# Editing an antibody Fv against plasmid stabilization protein

The target, plasmid stabilization protein: MSLTYQLTLNRDAIKFVAKQERAVQERIRKSLLGLTVRPPVGDIRPMKGYDKRFRLRVGSYRILFEINHQEQVIYILAIDNRGDIY

The starting Fv, numbered sequentially along each chain: VH: QVQLVQSGAEVKKPGASVKVSCKGSGYTFTDQYIHWVRQAPGQRLEWIGEIDPADGETKYNQKFKGRVTLTVDISASTAYMELSSLRSEDTAVYYCARLDGVPGHNIWGQGTLVTVSS VL: DVVMTQSPLSLPVTPGEPASISCRSSQSVTLAGLLSFLNWYLQKPGQSPQLLIYGADFRASGVPDRFSGSGSGTDFTLKISRVEAEDVGVYYCMQTFKSPLTFGQGTKVEIK

Backbone model:
Amino acid sequence: MSLTYQLTLNRDAIKFVAKQERAVQERIRKSLLGLTVRPPVGDIRPMKGYDKRFRLRVGSYRILFEINHQEQVIYILAIDNRGDIY
Amino acid sequence: QVQLVQSGAEVKKPGASVKVSCKGSGYTFTDQYIHWVRQAPGQRLEWIGEIDPADGETKYNQKFKGRVTLTVDISASTAYMELSSLRSEDTAVYYCARLDGVPGHNIWGQGTLVTVSS
Amino acid sequence: DVVMTQSPLSLPVTPGEPASISCRSSQSVTLAGLLSFLNWYLQKPGQSPQLLIYGADFRASGVPDRFSGSGSGTDFTLKISRVEAEDVGVYYCMQTFKSPLTFGQGTKVEIK
Repeated sequence: MSLTYQLTLNRDAIKFVAKQERAVQERIRKSLLGLTVRPPVGDIRPMKGYDKRFRLRVGSYRILFEINHQEQVIYILAIDNRGDIY
Repeated sequence: QVQLVQSGAEVKKPGASVKVSCKGSGYTFTDQYIHWVRQAPGQRLEWIGEIDPADGETKYNQKFKGRVTLTVDISASTAYMELSSLRSEDTAVYYCARLDGVPGHNIWGQGTLVTVSS
Repeated sequence: DVVMTQSPLSLPVTPGEPASISCRSSQSVTLAGLLSFLNWYLQKPGQSPQLLIYGADFRASGVPDRFSGSGSGTDFTLKISRVEAEDVGVYYCMQTFKSPLTFGQGTKVEIK
């Protein structure tokens, strides 16, 4: 990948986005593209207890990801709605 | 204001080398990759390579492997492209650019004409 | 390398009329059926290229809404709903999915 980092999306994240209305899909897609630039764009916070895990807020949605700097890869682990805290 | 300002036009003979400079301003220079792209007369744009100013790490289009060297001078906020063993087909306008592609960060230098003629 | 092929290569238009430019890639530039690493640029006469569309269908800041992009996988389209005199120049698609970055041949849009 000629951009800063290559993305990898896990299957559940892909399926979650596919279920959303078009406007939500566009917002999530735009935010995911923002993670591939340097510095990453967006409201990004590290996750407690994890060395290389982060979350990106997109309105009421959260994108959970890991960064591998050596491989220059970002792993999209999950996408969910913030209100689904259990 | 974010700008990339390049050095002036160059005329070179076959077999020589050229070094084009690209000065960035209006942003933190080490935050963004600098890409180099050229355009020969009447031809498509062609990517030469990229450099990370933070650590000097590079990637090159294999077409130019062995002939191109990308460097940075962080203290001067300046990137350089050096192309050696010039041929007439290297005559082109050479651009530096931030090709981040996402939102509002895609900025191109004004271009540097390099003419290679005997 | 990913080969980008544009058509048409020359597009004379009448002001006020729509225009459409096709870009095809030799392999998919779309990740997971979701993220397309495909940009469109306009190079006006005597100027550096300027970004119009990123991610296949997102307009860059300041780009008029008469420009729209669409497509996925290997087939992409740029549309101009009503061409204006200021839209003349050469349009390029570019993929950023795989190294090396590659551009289409360009489509020259001019007023006839």

Every structure and binding outcome here is computed rather than measured.

## VH D100->I, VH V102->I and VL F58->L

VH D100 rests on target V37, VH V102 grazes the target, and VL F58 covers target E26, R29, K30 and L33. Do these edits improve or worsen binding?

They greatly worsen predicted binding, leaving no reliable pose. Leucine may cover less of the helix than the ring does, though any of the edits could be responsible. The starting design remains the reference.

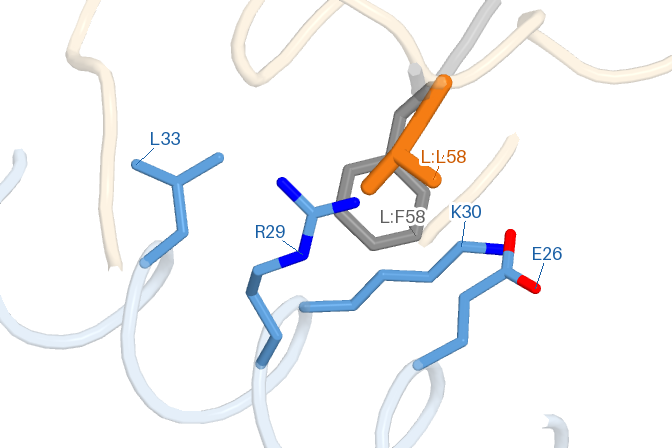
VL F58->L beside target E26, R29, K30 and L33, with the old side chain gray, the new one orange and the target blue. Each close-up shows one of several predicted models, with close polar atoms joined by dashes; the text goes by what most predictions agree on, which may be fewer bonds.

## VH Y33->V, VH K59->F and VL G55->I

Neither VH residue has a steady contact, and VL G55 only brushes target R29 and L33. Would this variant bind weaker than the reference, or stronger?

Much weaker, by prediction, with no settled pose. Isoleucine may crowd a spot where glycine fits.

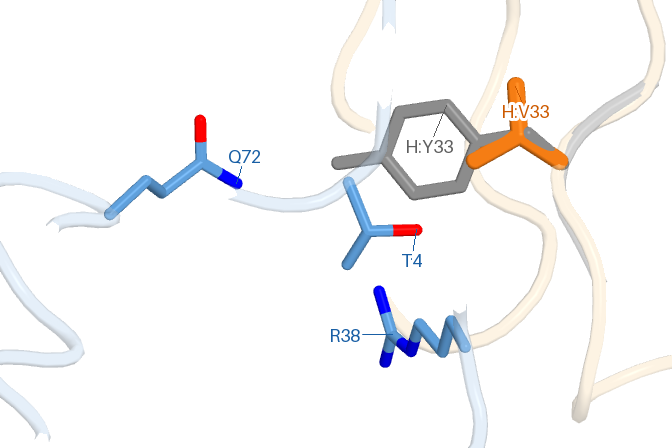
VH Y33->V, overlaid on the earlier pose, near target T4, R38 and Q72.

## VH Q32->Y, VL T96->V and VL L101->G

VH Q32 hydrogen-bonds to the target's R38 backbone, VL T96 touches target L3, and VL L101 has no steady partner. Is it true that these edits impair recognition?

No, predicted recognition improves greatly, and this becomes the reference. The pose shifts: VH Y32 lies against target R38 and P39, VL V96 meets target M1 and L3, and VL G101 skims that same leucine. Target L3 also gains packing from VH W47 and a backbone hydrogen bond from VH K59, while VH E50 bonds to target T4. A roomier, less polar site may suit the target's N-terminus, but no single edit can be credited.

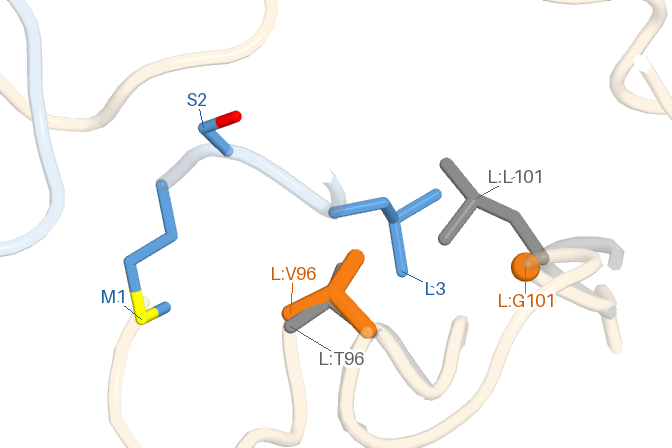
VL T96->V and L101->G beside target M1, S2 and L3.

## VL F58->Q

The ring still spans target E26, R29, K30 and L33. Is glutamine a gain or a loss?

A large predicted loss, with no dependable pose. Despite the nearby charges, this patch probably favors a broad nonpolar face against the target's leucine and the carbon stems of its charged residues.

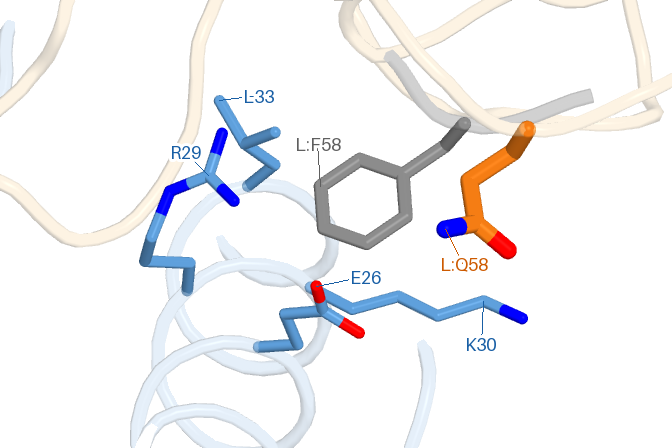
VL F58->Q, overlaid on the earlier pose, near target E26, R29, K30 and L33.

## VL L34->H

This leucine nestles against target V17 and R29, its backbone hydrogen-bonding to the arginine. With histidine here, how does the binder compare with the reference?

It is predicted to bind far worse and cannot be placed reliably. A rigid, polar ring likely fits poorly against the target's valine.

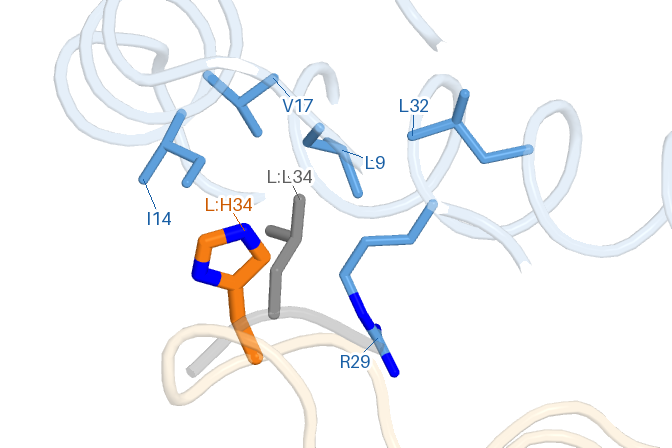
VL L34->H, overlaid on the earlier pose, near target I14, V17 and R29.

## VH D31->Q, VH E50->D and VL L35->P

VH D31 grazes target R38 and P39, VH E50 hydrogen-bonds to target L3 and T4, and VL L35 presses on target R29, L32 and L33. Do these edits improve or worsen binding?

They worsen it sharply in the prediction, and no clear pose emerges. Aspartate may be too short to keep the hydrogen bonds, and proline may distort CDR-L1.

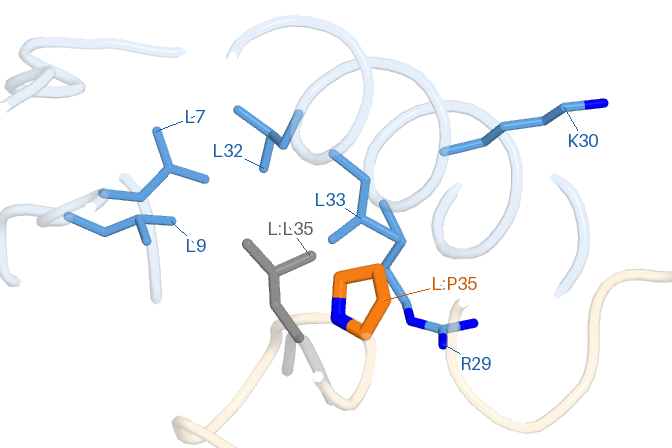
VL L35->P, overlaid on the earlier pose, near target R29, L32 and L33.

## VH E57->K and VL A56->G

VH E57 hydrogen-bonds to target Q72, while VL A56 has no lasting contact. Would this variant bind weaker or stronger?

Stronger, by prediction, so both edits carry forward. VH K57 only brushes target Q72, and VL G56 gains no partner. The contacts do not explain the improvement.

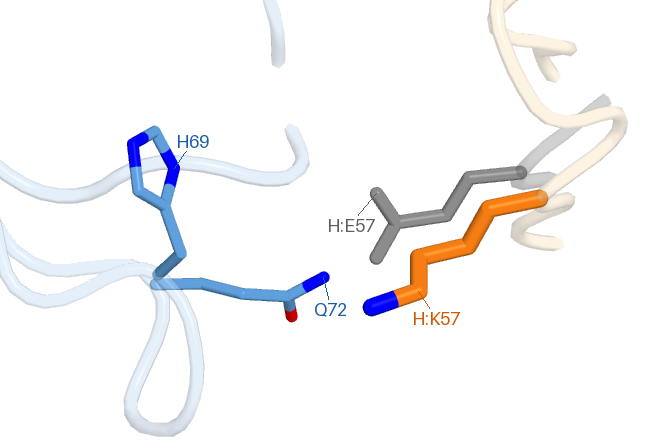
VH E57->K beside target H69 and Q72.

## VH D31->W and VL L35->D

VH D31 skims target R38 and P39, and VL L35 sits among target L7, R29, L32 and L33. Is it true that this pair impairs recognition?

Yes, predicted recognition suffers badly, and the pose becomes uncertain. Burying a charge among the target's leucines is a plausible cause, although the bulky tryptophan may contribute.

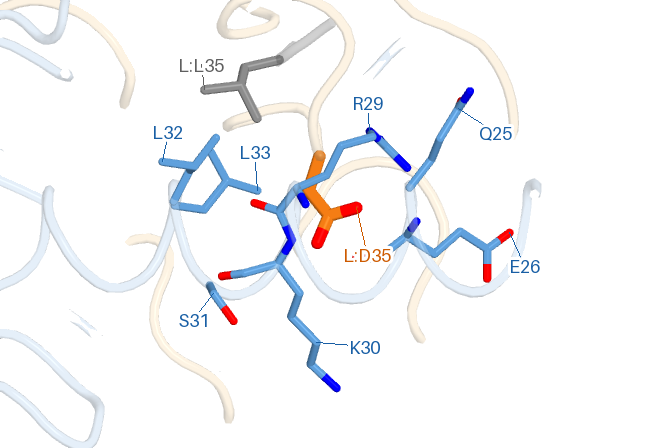
VL L35->D, overlaid on the earlier pose, near target R29, L32 and L33.

## VH Y33->S and VL D57->H

VH Y33 now leans on target T4 and R38, and VL D57 forms a salt bridge with target R29. Is this variant a gain or a loss?

A heavy predicted loss, without a convincing pose. Serine gives up the aromatic surface and histidine the negative charge, and either could matter.

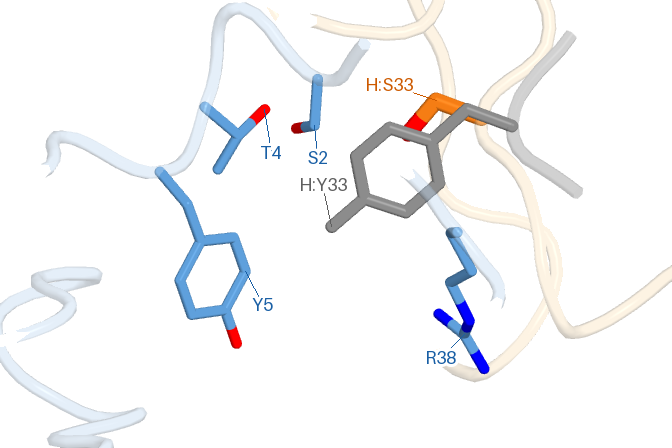
VH Y33->S, overlaid on the earlier pose, near target T4 and R38.

## VH L99->E and VL A32->D

VH L99 just reaches target M1, and VL A32 rests on target I14. Following these edits, how does the binder compare?

It is predicted to bind better and becomes the reference. VH E99 packs against target M1, VL D32 keeps target I14, and VH P103 gains target L33 and V37. VH W47 loses its packing with target L3, as does VH D100 with target V37. A resettled CDR-H3 may explain the gain, though neither edit is tested alone.

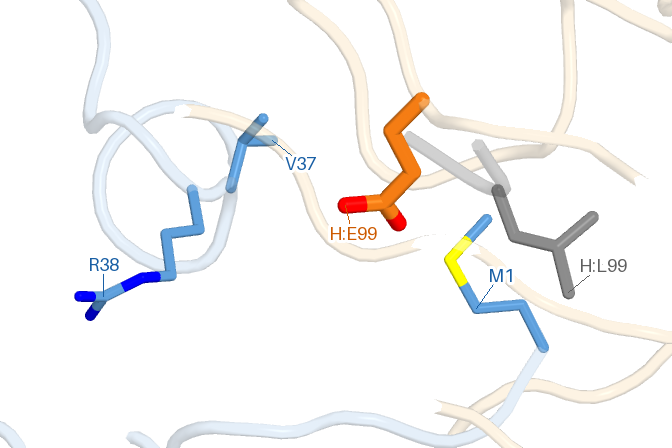
VH L99->E beside target M1, V37 and R38.

## VL D32->Y and VL L34->S

VL D32 touches target I14, and VL L34 holds target V17 and R29. Do these edits improve or worsen binding?

They worsen predicted binding greatly. VL Y32 packs against target L9 and I14 and hydrogen-bonds to the former's backbone, but VL S34 scarcely reaches target R29. VL L31 also loses target L7, and VL L35 loses target L33. The lost leucine packing seems to outweigh what tyrosine adds.

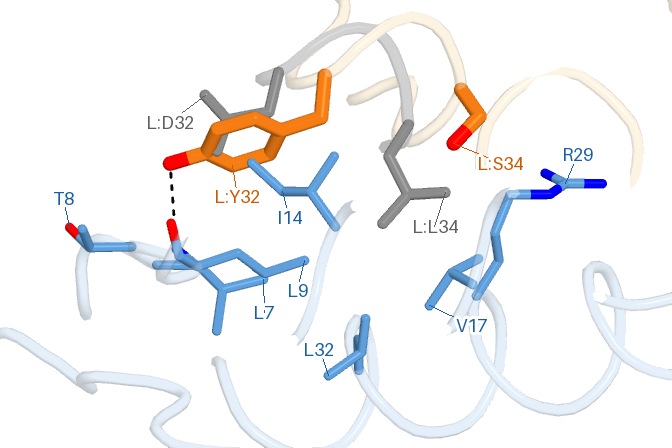
VL D32->Y and L34->S beside target L9, I14, V17 and R29.

## VH H105->F, VL V96->I and VL S99->L

VH H105 and VL V96 both touch target M1, the valine also shares a backbone hydrogen bond with target L3, and VL S99 grazes target S2. Is it true that these edits impair recognition?

Yes, severely in the prediction, which finds no trustworthy pose. All three add bulk and may crowd the target's N-terminus.

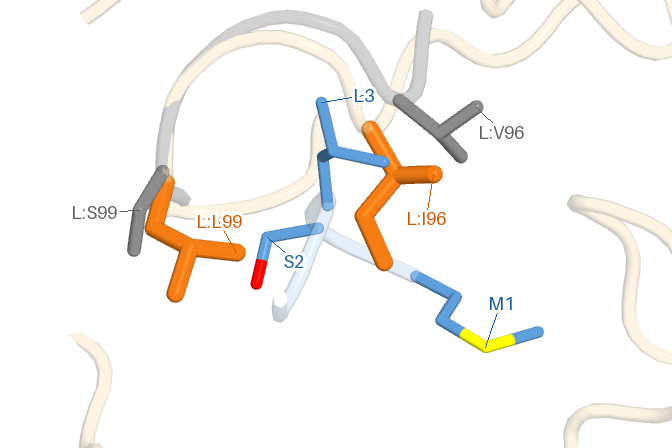
VL V96->I and S99->L, overlaid on the earlier pose, near target M1, S2 and L3.

## VL V96->I

The valine contacts target M1 and the backbone of target L3. Is isoleucine alone a gain or a loss?

Seemingly neither: predicted binding is about equal, so valine stays. VL I96 packs against target L3 instead, perhaps an even trade.

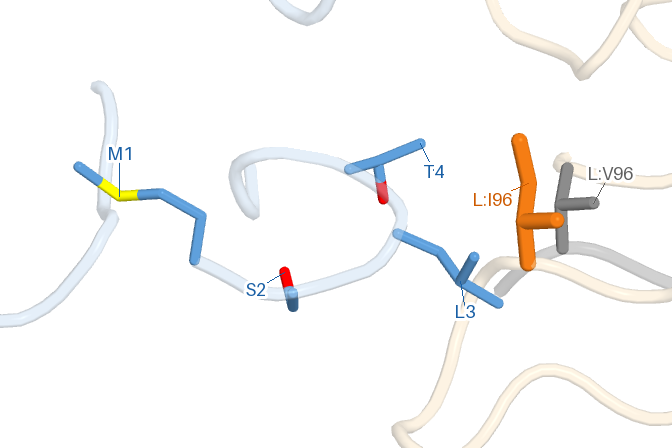
VL V96->I beside target M1, S2, L3 and T4.

## VH H105->F

The histidine lies against target M1. With only this edit, how does the binder compare with the reference?

It is expected to bind better, and the edit is kept. VH F105 retains target M1, while new packing joins VH E50 to target T4, VH E99 to target V37 and VL V96 to target L3. A nonpolar ring probably suits methionine better. The loss in the earlier three-edit step therefore points to VL S99->L or to the combination.

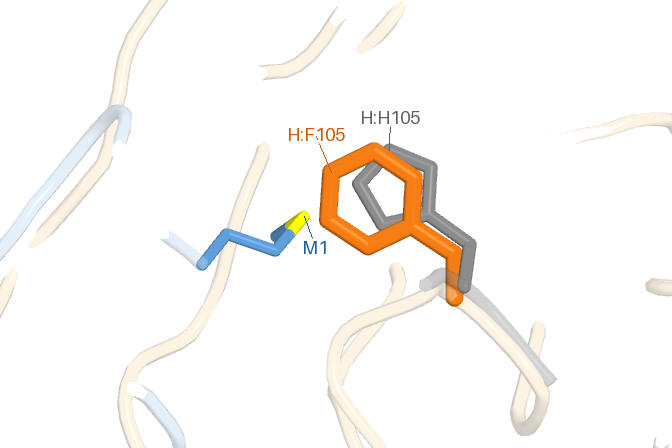
VH H105->F beside target M1.

## VH P103->Y and VL L35->E

VH P103 contacts target M1, L33 and V37, and VL L35 contacts target R29, L32 and L33. Do these edits improve or worsen binding?

They make predicted binding far worse, with the pose unresolved. Glutamate brings charge to a largely nonpolar patch, and tyrosine may not fit proline's space.

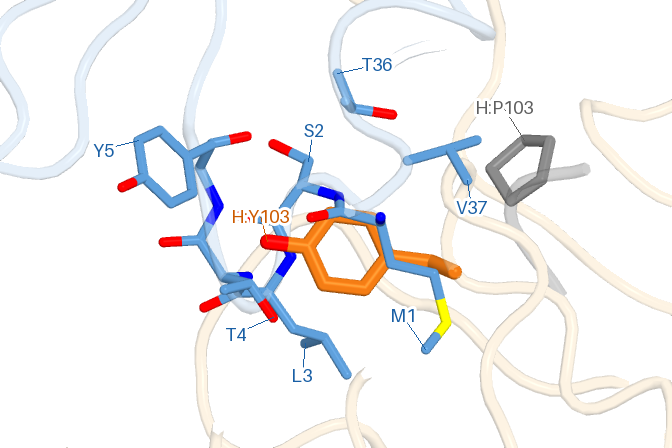
VH P103->Y, overlaid on the earlier pose, near target M1, T36 and V37.

## Which edits carry forward?

The best design carries VH Q32->Y, E57->K, L99->E and H105->F, with VL A32->D, A56->G, T96->V and L101->G. It has a confidently modelled interface and is predicted to bind far better than the start.

Its sequence: VH: QVQLVQSGAEVKKPGASVKVSCKGSGYTFTDYYIHWVRQAPGQRLEWIGEIDPADGKTKYNQKFKGRVTLTVDISASTAYMELSSLRSEDTAVYYCAREDGVPGFNIWGQGTLVTVSS VL: DVVMTQSPLSLPVTPGEPASISCRSSQSVTLDGLLSFLNWYLQKPGQSPQLLIYGGDFRASGVPDRFSGSGSGTDFTLKISRVEAEDVGVYYCMQVFKSPGTFGQGTKVEIK

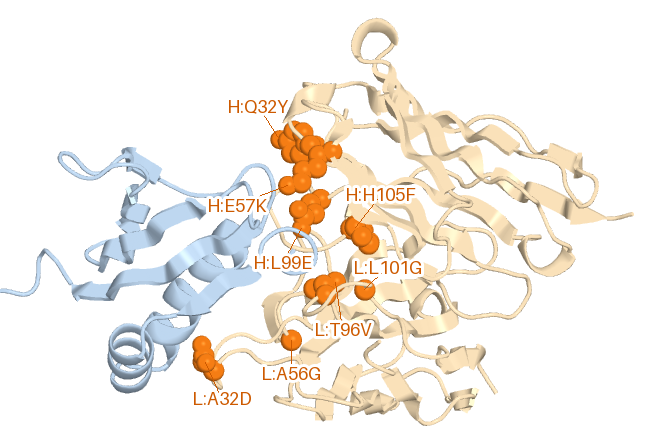
The whole final complex, target pale blue and binder pale orange, with side chains that differ from the start as orange spheres.

## What does this target want from a binder?

Along the target's helices, the predictions favor nonpolar packing from leucines at VL 34 and 35 and phenylalanine at VL 58. Nearby, VL L31 covers target L7 and L9, and VL D57 pairs with target R29. Single edits support VL L34 and F58, whereas VL L35 and D57 change only alongside other residues.

Around the target's N-terminus, they favor phenylalanine at VH 105 and valine or isoleucine at VL 96, with hydrogen bonds from VH E50, K59 and E99. VH P103 bridges target M1, L33 and V37, and tyrosines at VH 32 and 33 cover target P39 and R38.

The predictions argue against polar replacements at VL 34 and 58 and, less certainly, against acids or proline at VL 35, losing the salt bridge, or enlarging several side chains at once around the N-terminus.